The starting design is a 66-residue minibinder that lays its second and third helices against a RiboL-PSP-HEPN domain-containing protein from Burkholderiales.

Target sequence: MVKKKPYQDLDDLEKLRKQWRKLSGLHHREEWSAVIIRAATAAEIASNLAIRHEFEARSEFDTKFVNSLLVWANGLQGKVTRLLKPLYEGSPKAKELKPLITVMERINSKRNAVAHAGEFCSSGEADSVVNDCRTFAEGIVGLYHHNFKLKEHKFESED

Starting binder sequence: MTERELREYADELVEQLRRMARHMSPETRRLAEIIIPFFRADINEKSLIAMEELLERLDELDRRRR

Computed backbone of the complex, before any changes:
Amino acid sequence: MVKKKPYQDLDDLEKLRKQWRKLSGLHHREEWSAVIIRAATAAEIASNLAIRHEFEARSEFDTKFVNSLLVWANGLQGKVTRLLKPLYEGSPKAKELKPLITVMERINSKRNAVAHAGEFCSSGEADSVVNDCRTFAEGIVGLYHHNFKLKEHKFESED
Amino acid sequence: MTERELREYADELVEQLRRMARHMSPETRRLAEIIIPFFRADINEKSLIAMEELLERLDELDRRRR
């Protein structure tokens, strides 16, 4: 068996890469709305990674505490604007986060339109959100894992 | 519970968080203060249960440190 753990037991980086692979499969099947939803999930996982690093590195809060916090504190926008932004205040990471907030807001807006308003979306809209997701996730995770990259080939297929 | 009762209970849970963090490091107290506005933004029965669980884990951590 290649996979040993339930998804829930994977670490954040493993979860992010798995969501990215699933997103690529949905893209190949031309499931554009599902691609957008999955991209928002990947962005949220990247946010979880950053929040976990900051809490565990800077405080006495342990892994169990942070796990509980992240389960309850769901939502991409809330995690970025209400947790990461104040966590990075006064550090060089605040400068890095600023443009990524705008990227996150585009992802979240499209996800909400698809999830709540039932909007159909084009391949172009899906590709735009996927590119935003890659920019956001690489930008956030790259603060902790030098030279972190998500595979571009599956995104930029000419099909 | 009424919206007022939920809000009053949330205030009690926030006070408990602050009390438990009081003898922890200054940085831990600062991060606890970051959590508070997050939870206050969406007070309902589910969020209160989550806050209780969070405080239980903090209490567990505090007992192990002593």

On helix 2, binder Leu31, Ile34, Ile35, Phe38 and Phe39 cover a largely hydrophobic surface that includes target Phe55, Leu69, Trp72, Leu83 and Leu87. From helix 3, binder Leu54 and Leu58 meet target Phe65, while binder Ala50 rests on target Trp72. Polar contacts border this patch: binder Ser25, Thr28 and Arg65 converge on target Glu60, and binder Glu27 and Arg64 form salt bridges with target Arg58 and Asp62, respectively.

All structures and binding effects described here are computed predictions, not measurements. Each mutant is made from the best design so far and compared with it.

What does Leu54Trp, on the binder's third helix, do to the design?

Prediction: The mutant is inferior by the score. Leucine touches target Phe65, Ser68 and Leu69, whereas tryptophan keeps only Phe65, and binder Ser25 loses a hydrogen bond to target Glu60. The broad, rigid indole probably cannot settle where the branched leucine does, so a larger side chain ends up reaching fewer neighbors.

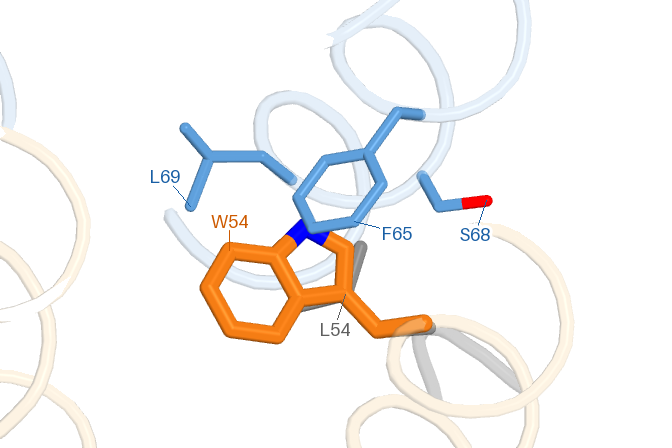
Leu54Trp is shown with the old side chain in gray, the new one in orange, and target Phe65, Ser68 and Leu69 in blue. Each close-up shows one of several predicted models, with close polar atoms joined by dashes; the text counts only contacts that most of the models share.

How does Leu31Met, on helix 2, compare?

Prediction: The score is essentially unchanged. Methionine retains the contacts with target Phe55, Arg58 and Leu87 and trades target Phe61 for Ser59, while binder Leu17 and Met20 pick up that phenylalanine. A flexible hydrophobic chain of similar size seems to do the same job, and leucine stays.

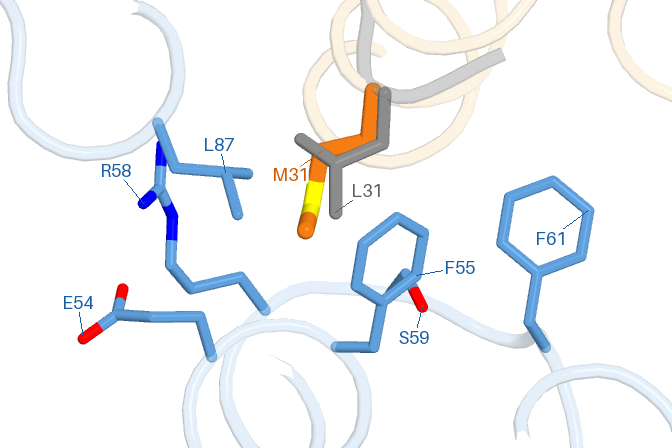
Leu31Met is shown among target Phe55, Arg58, Ser59, Phe61 and Leu87.

What if helix 3 receives an aromatic ring with a hydroxyl, through Leu54Tyr?

Prediction: There is no clear gain or loss. Tyrosine keeps target Phe65 but leaves Ser68 and Leu69 for the target's loop residues Phe61 and Asp62. The binder sits differently, with its Arg57 gaining a salt bridge to target Asp62 and its Ile34 leaving target Leu87. The new contacts may offset the lost ones, and the edit is not adopted.

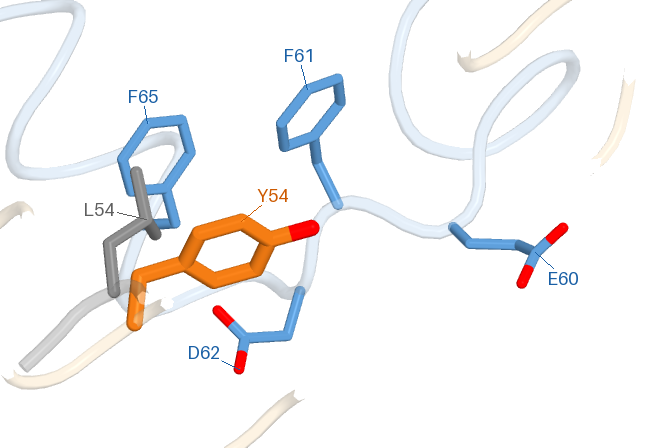
Leu54Tyr is shown near target Phe61, Asp62 and Phe65, with the old binder laid onto the new pose.

And what of Leu54Phe, the same ring without the hydroxyl?

Prediction: This edit gives a predicted loss. Phenylalanine holds target Phe65 and Leu69 but gives up Ser68, and a hydrogen bond from binder Ser25 to target Glu60 disappears. Tyrosine loses that bond too, so the difference may be that phenylalanine brings no compensating polar contacts elsewhere.

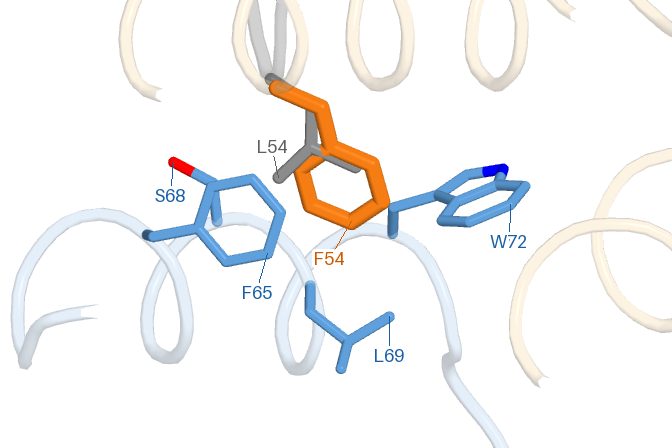
Leu54Phe is shown beside target Phe65, Ser68, Leu69 and Trp72.

How does Ser47Ile, which makes an early position of helix 3 hydrophobic, fare?

Prediction: It comes out level with the best design so far. Serine only grazes target Trp72, and isoleucine does no more. Added hydrophobic surface presumably offers little unless it is buried against something, and serine remains.

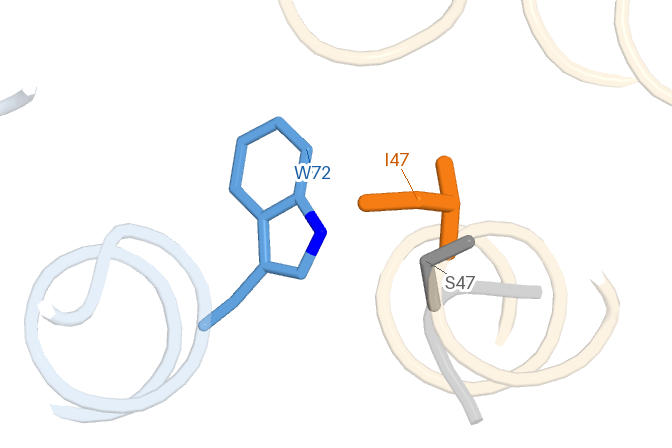
Ser47Ile is shown next to target Trp72.

What happens with a larger residue at that position, Ser47Tyr?

Prediction: By the score, the mutant is inferior. Tyrosine does pack against target Trp72, which serine hardly reaches, so the contacts do not explain the result. An added contact is not in itself evidence of a better design.

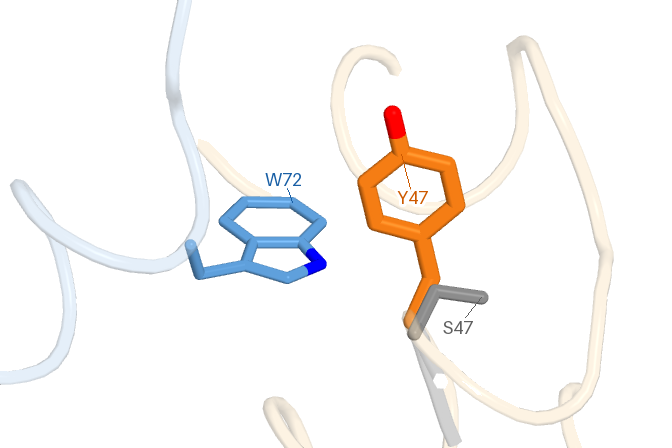
Ser47Tyr is shown with target Trp72.

What follows from Ile35Val, which removes one carbon from a helix 2 side chain?

Prediction: A predicted loss follows. Isoleucine spans target Phe55, Phe65 and Leu69, but valine falls short of Phe65. Binder Leu54 also loses touch with target Leu69. The shorter side chain probably leaves a gap in the middle of the hydrophobic patch and loosens the packing around it.

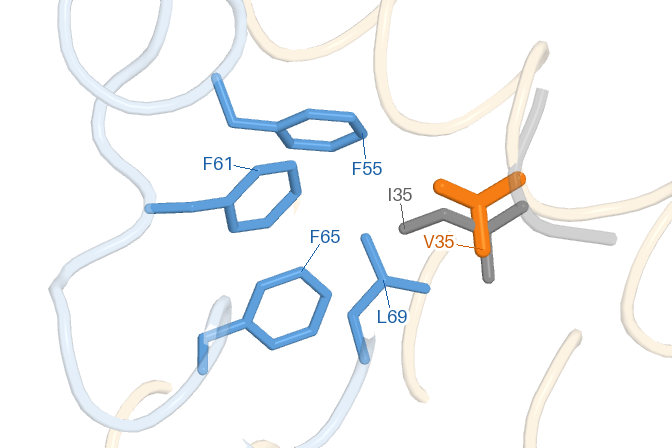
Ile35Val is shown among target Phe55, Phe61, Phe65 and Leu69.

What is the effect of Glu27Asp, a shorter acid near the start of helix 2?

Prediction: Aspartate is inferior by the score. Glutamate forms a salt bridge with target Arg58, which aspartate only brushes. A new hydrogen bond from binder Arg30 to the backbone of target Pro86 apparently does not compensate. Since the charge is the same, reach is the likely issue.

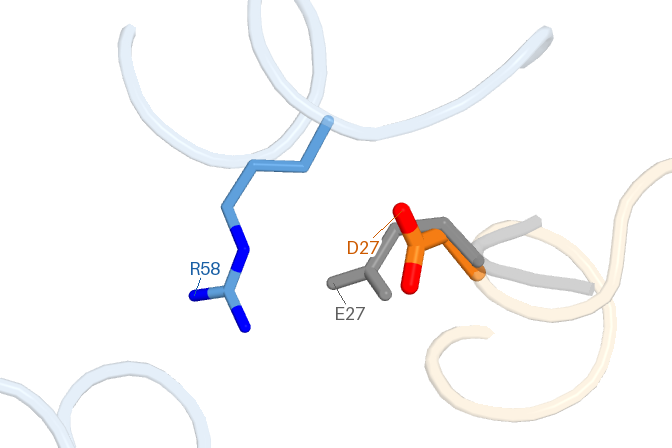
Glu27Asp is shown beside target Arg58.

How does the design respond to Met24Ala, in the loop before helix 2?

Prediction: The result is a large predicted loss. Methionine lies against target Glu60, while alanine makes scant contact. Binder Ser25 also loses a hydrogen bond to that glutamate, and binder Leu31 parts from target Arg58 and Leu87. This suggests that the long side chain helps position both the binder's loop and the helix that follows.

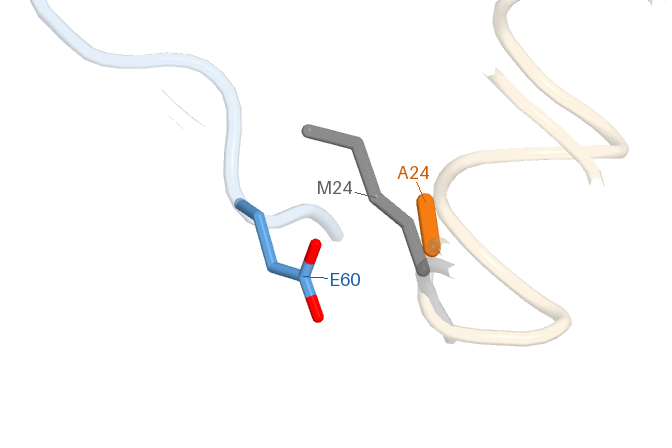
Met24Ala is shown next to target Glu60.

What about Arg65Lys, exchanging one basic residue for another at the end of helix 3?

Prediction: The two designs score about the same. Lysine preserves the salt bridge to target Glu60 and also packs against it. Either long, positively charged side chain appears to serve, and arginine is retained.

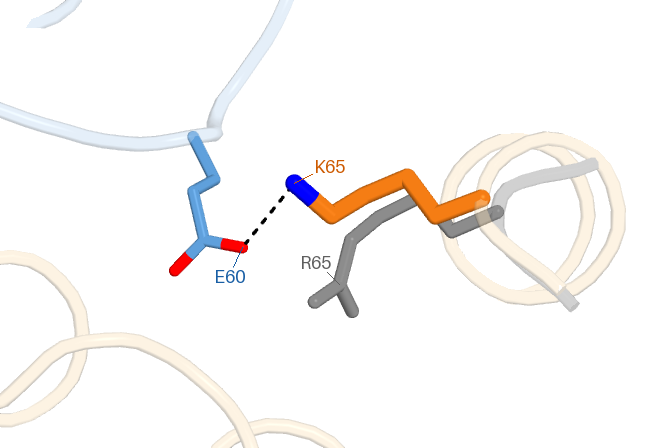
Arg65Lys is shown with target Glu60.

What does Ala41Ile, late in helix 2, bring?

Prediction: It brings no appreciable change. Alanine skims target Arg82, whereas isoleucine packs against it, and binder Ser47 gains a backbone hydrogen bond to target Trp72. Packing on a flexible arginine may be worth little, and the edit is left behind.

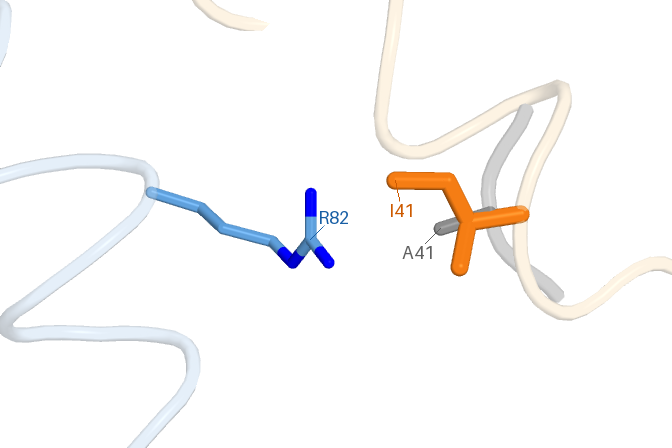
Ala41Ile is shown beside target Arg82.

How does Phe38Gln, replacing a ring on helix 2 with an amide, turn out?

Prediction: It produces a predicted loss. Phenylalanine nests among target Ala73, Gly78, Arg82 and Leu83, while glutamine touches only target Pro86. Farther away, binder Met24 and Ser25 let go of target Glu60. Although binder Asp42 gains a salt bridge to target Arg82, a polar amide seems a poor substitute for a flat hydrophobic ring here.

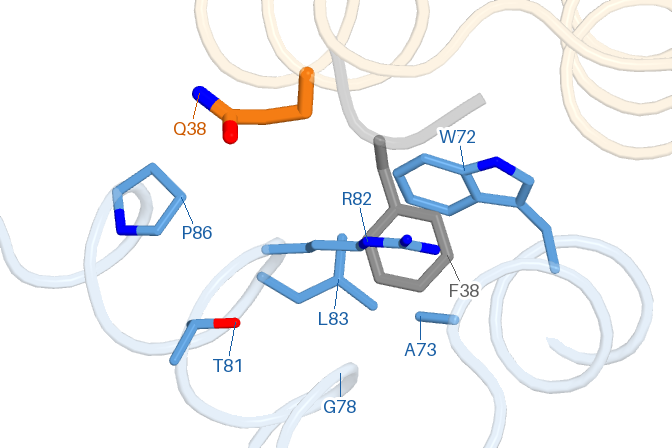
Phe38Gln is shown among target Ala73, Gly78, Arg82, Leu83 and Pro86.

What happens when Ala50Gly removes a methyl group from helix 3?

Prediction: The mutant is superior by the score and becomes the best design so far. Alanine rests on target Trp72, which glycine scarcely touches, and binder Ala41 now packs against target Arg82. Glycine usually costs helix stability, but here it may leave room for the bulky tryptophan and let the binder settle more favorably.

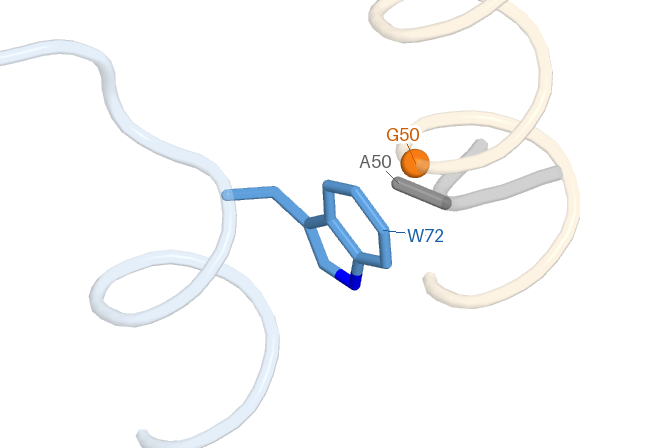
Ala50Gly is shown next to target Trp72.

With binder Gly50 in place, what does Pro37Asp, within helix 2, do?

Prediction: It gives a large predicted gain and is carried forward with Ala50Gly. Neither proline nor aspartate touches the target consistently, though binder Ser47 now packs against target Trp72. Proline lacks the backbone NH used in helical hydrogen bonding, so replacing it may relax the helix that presents binder Ile34, Ile35 and Phe38. This mutant cannot separate the removal of proline from any benefit of aspartate itself.

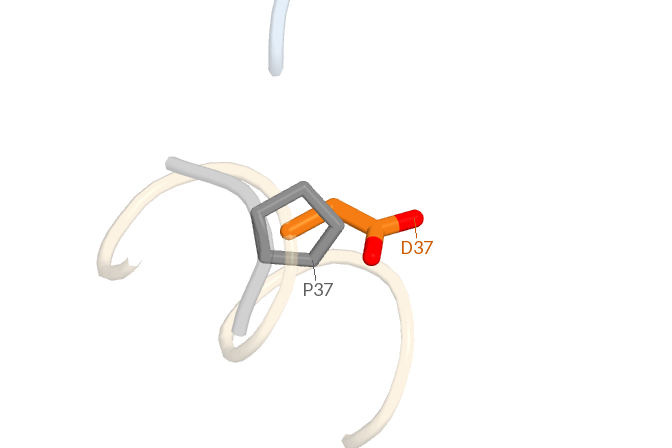
Pro37Asp is shown with no target residue close enough to be drawn.

How does Glu53Ala, on helix 3, affect this updated design?

Prediction: The mutant is far inferior by the score. Glutamate has no lasting target contact, and alanine only brushes target Phe65, so the direct contacts explain little. Elsewhere, binder Ser25 loses its backbone hydrogen bond to target Glu60, binder Phe38 leaves target Trp72, and binder Arg30 approaches the like-charged target Arg58. The glutamate may help maintain the binder's shape or charge balance.

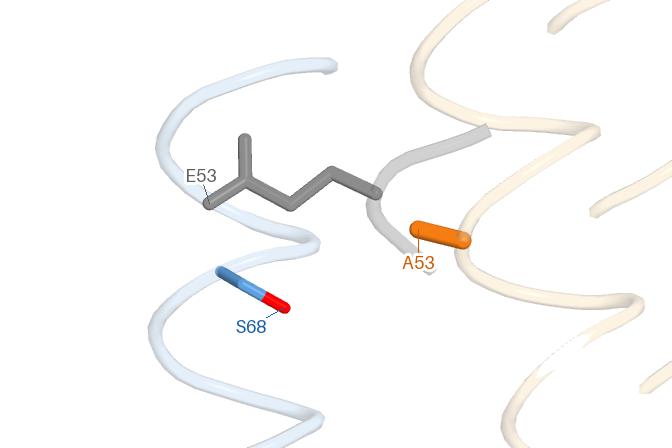
Glu53Ala is shown near target Ser68.

What comes of Ile43Val, in the loop between helices 2 and 3?

Prediction: The score hardly moves. Neither side chain has a stable contact with the target, and the loop seems to accommodate either branched residue. Isoleucine stays.

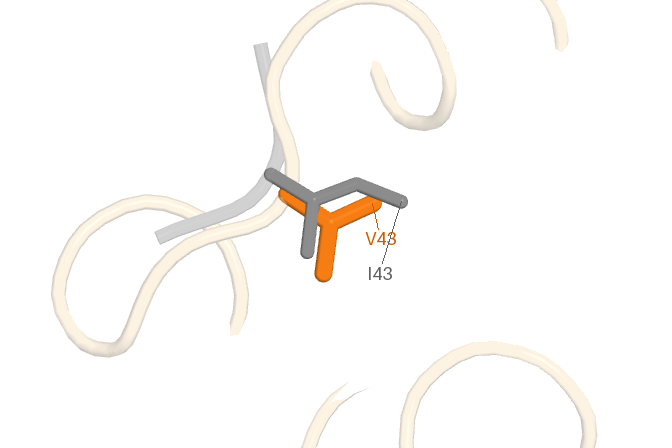
Ile43Val is shown without target residues, as none lies close enough.

How does Leu54Phe fare now that the binder carries Asp37 and Gly50?

Prediction: The predicted loss is large. In this background, leucine reaches target Phe65, Ser68, Leu69 and Trp72, while phenylalanine meets only target Phe61 and Phe65. Binder Ser47, Arg57 and Leu58 also lose packing contacts. The ring probably displaces helix 3, which may cost more now that leucine fits more fully.

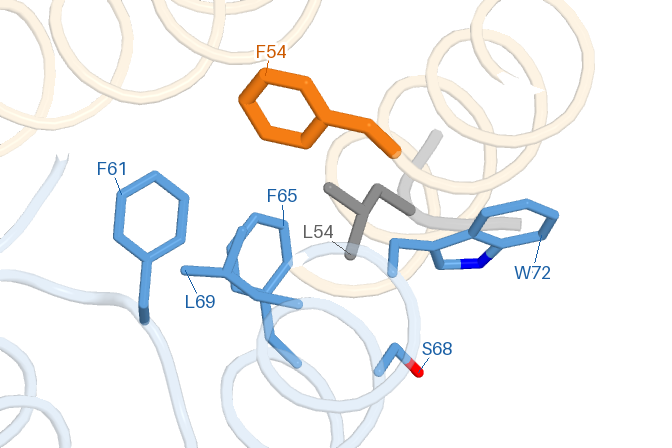
Leu54Phe is shown among target Phe61, Phe65, Ser68, Leu69 and Trp72.

What does Arg7Gln, which removes a charge from helix 1, change?

Prediction: The mutant is on a par with the best design so far and is not kept. Neither residue engages the target steadily. Binder Arg64 comes near the similarly charged target Lys64, with no evident penalty.

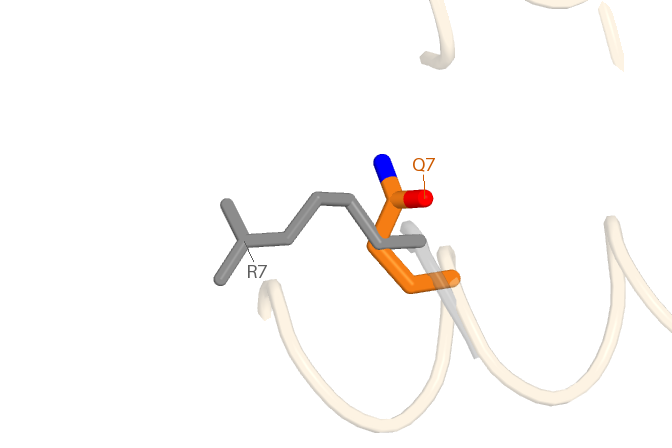
Arg7Gln is shown with no target residue near enough to appear.

The best design overall is Pro37Asp/Ala50Gly. It shows a large predicted gain over the start, and its interface is modelled with confidence.

Final binder sequence: MTERELREYADELVEQLRRMARHMSPETRRLAEIIIDFFRADINEKSLIGMEELLERLDELDRRRR

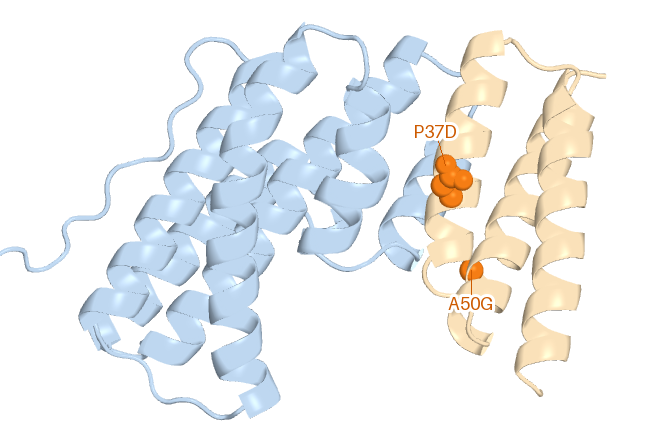
The final complex is shown with the target in pale blue, the binder in pale orange and the Pro37Asp/Ala50Gly positions as orange spheres.

For this target, the predictions favor a closely fitted hydrophobic face across target Phe55, Phe65, Leu69, Trp72, Leu83 and Leu87. On the binder, that means leucine or methionine at 31, isoleucine at 35, phenylalanine at 38 and leucine at 54, where tyrosine only breaks even. They favor small binder residues near target Trp72, with glycine at 50 and serine sufficient at 47, and aspartate over proline at binder position 37.

Around that face, the favored binder surrounds target Glu60 with its own Met24, Ser25, Thr28 and a basic residue at 65, and reaches target Arg58 with glutamate at 27. The predictions argue against shortening binder residues 24, 27 or 35, placing glutamine at 38 or tyrosine at 47, and putting tryptophan or phenylalanine at 54. They also favor keeping binder Glu53, which, like position 37, matters to predicted binding without any steady contact with the target.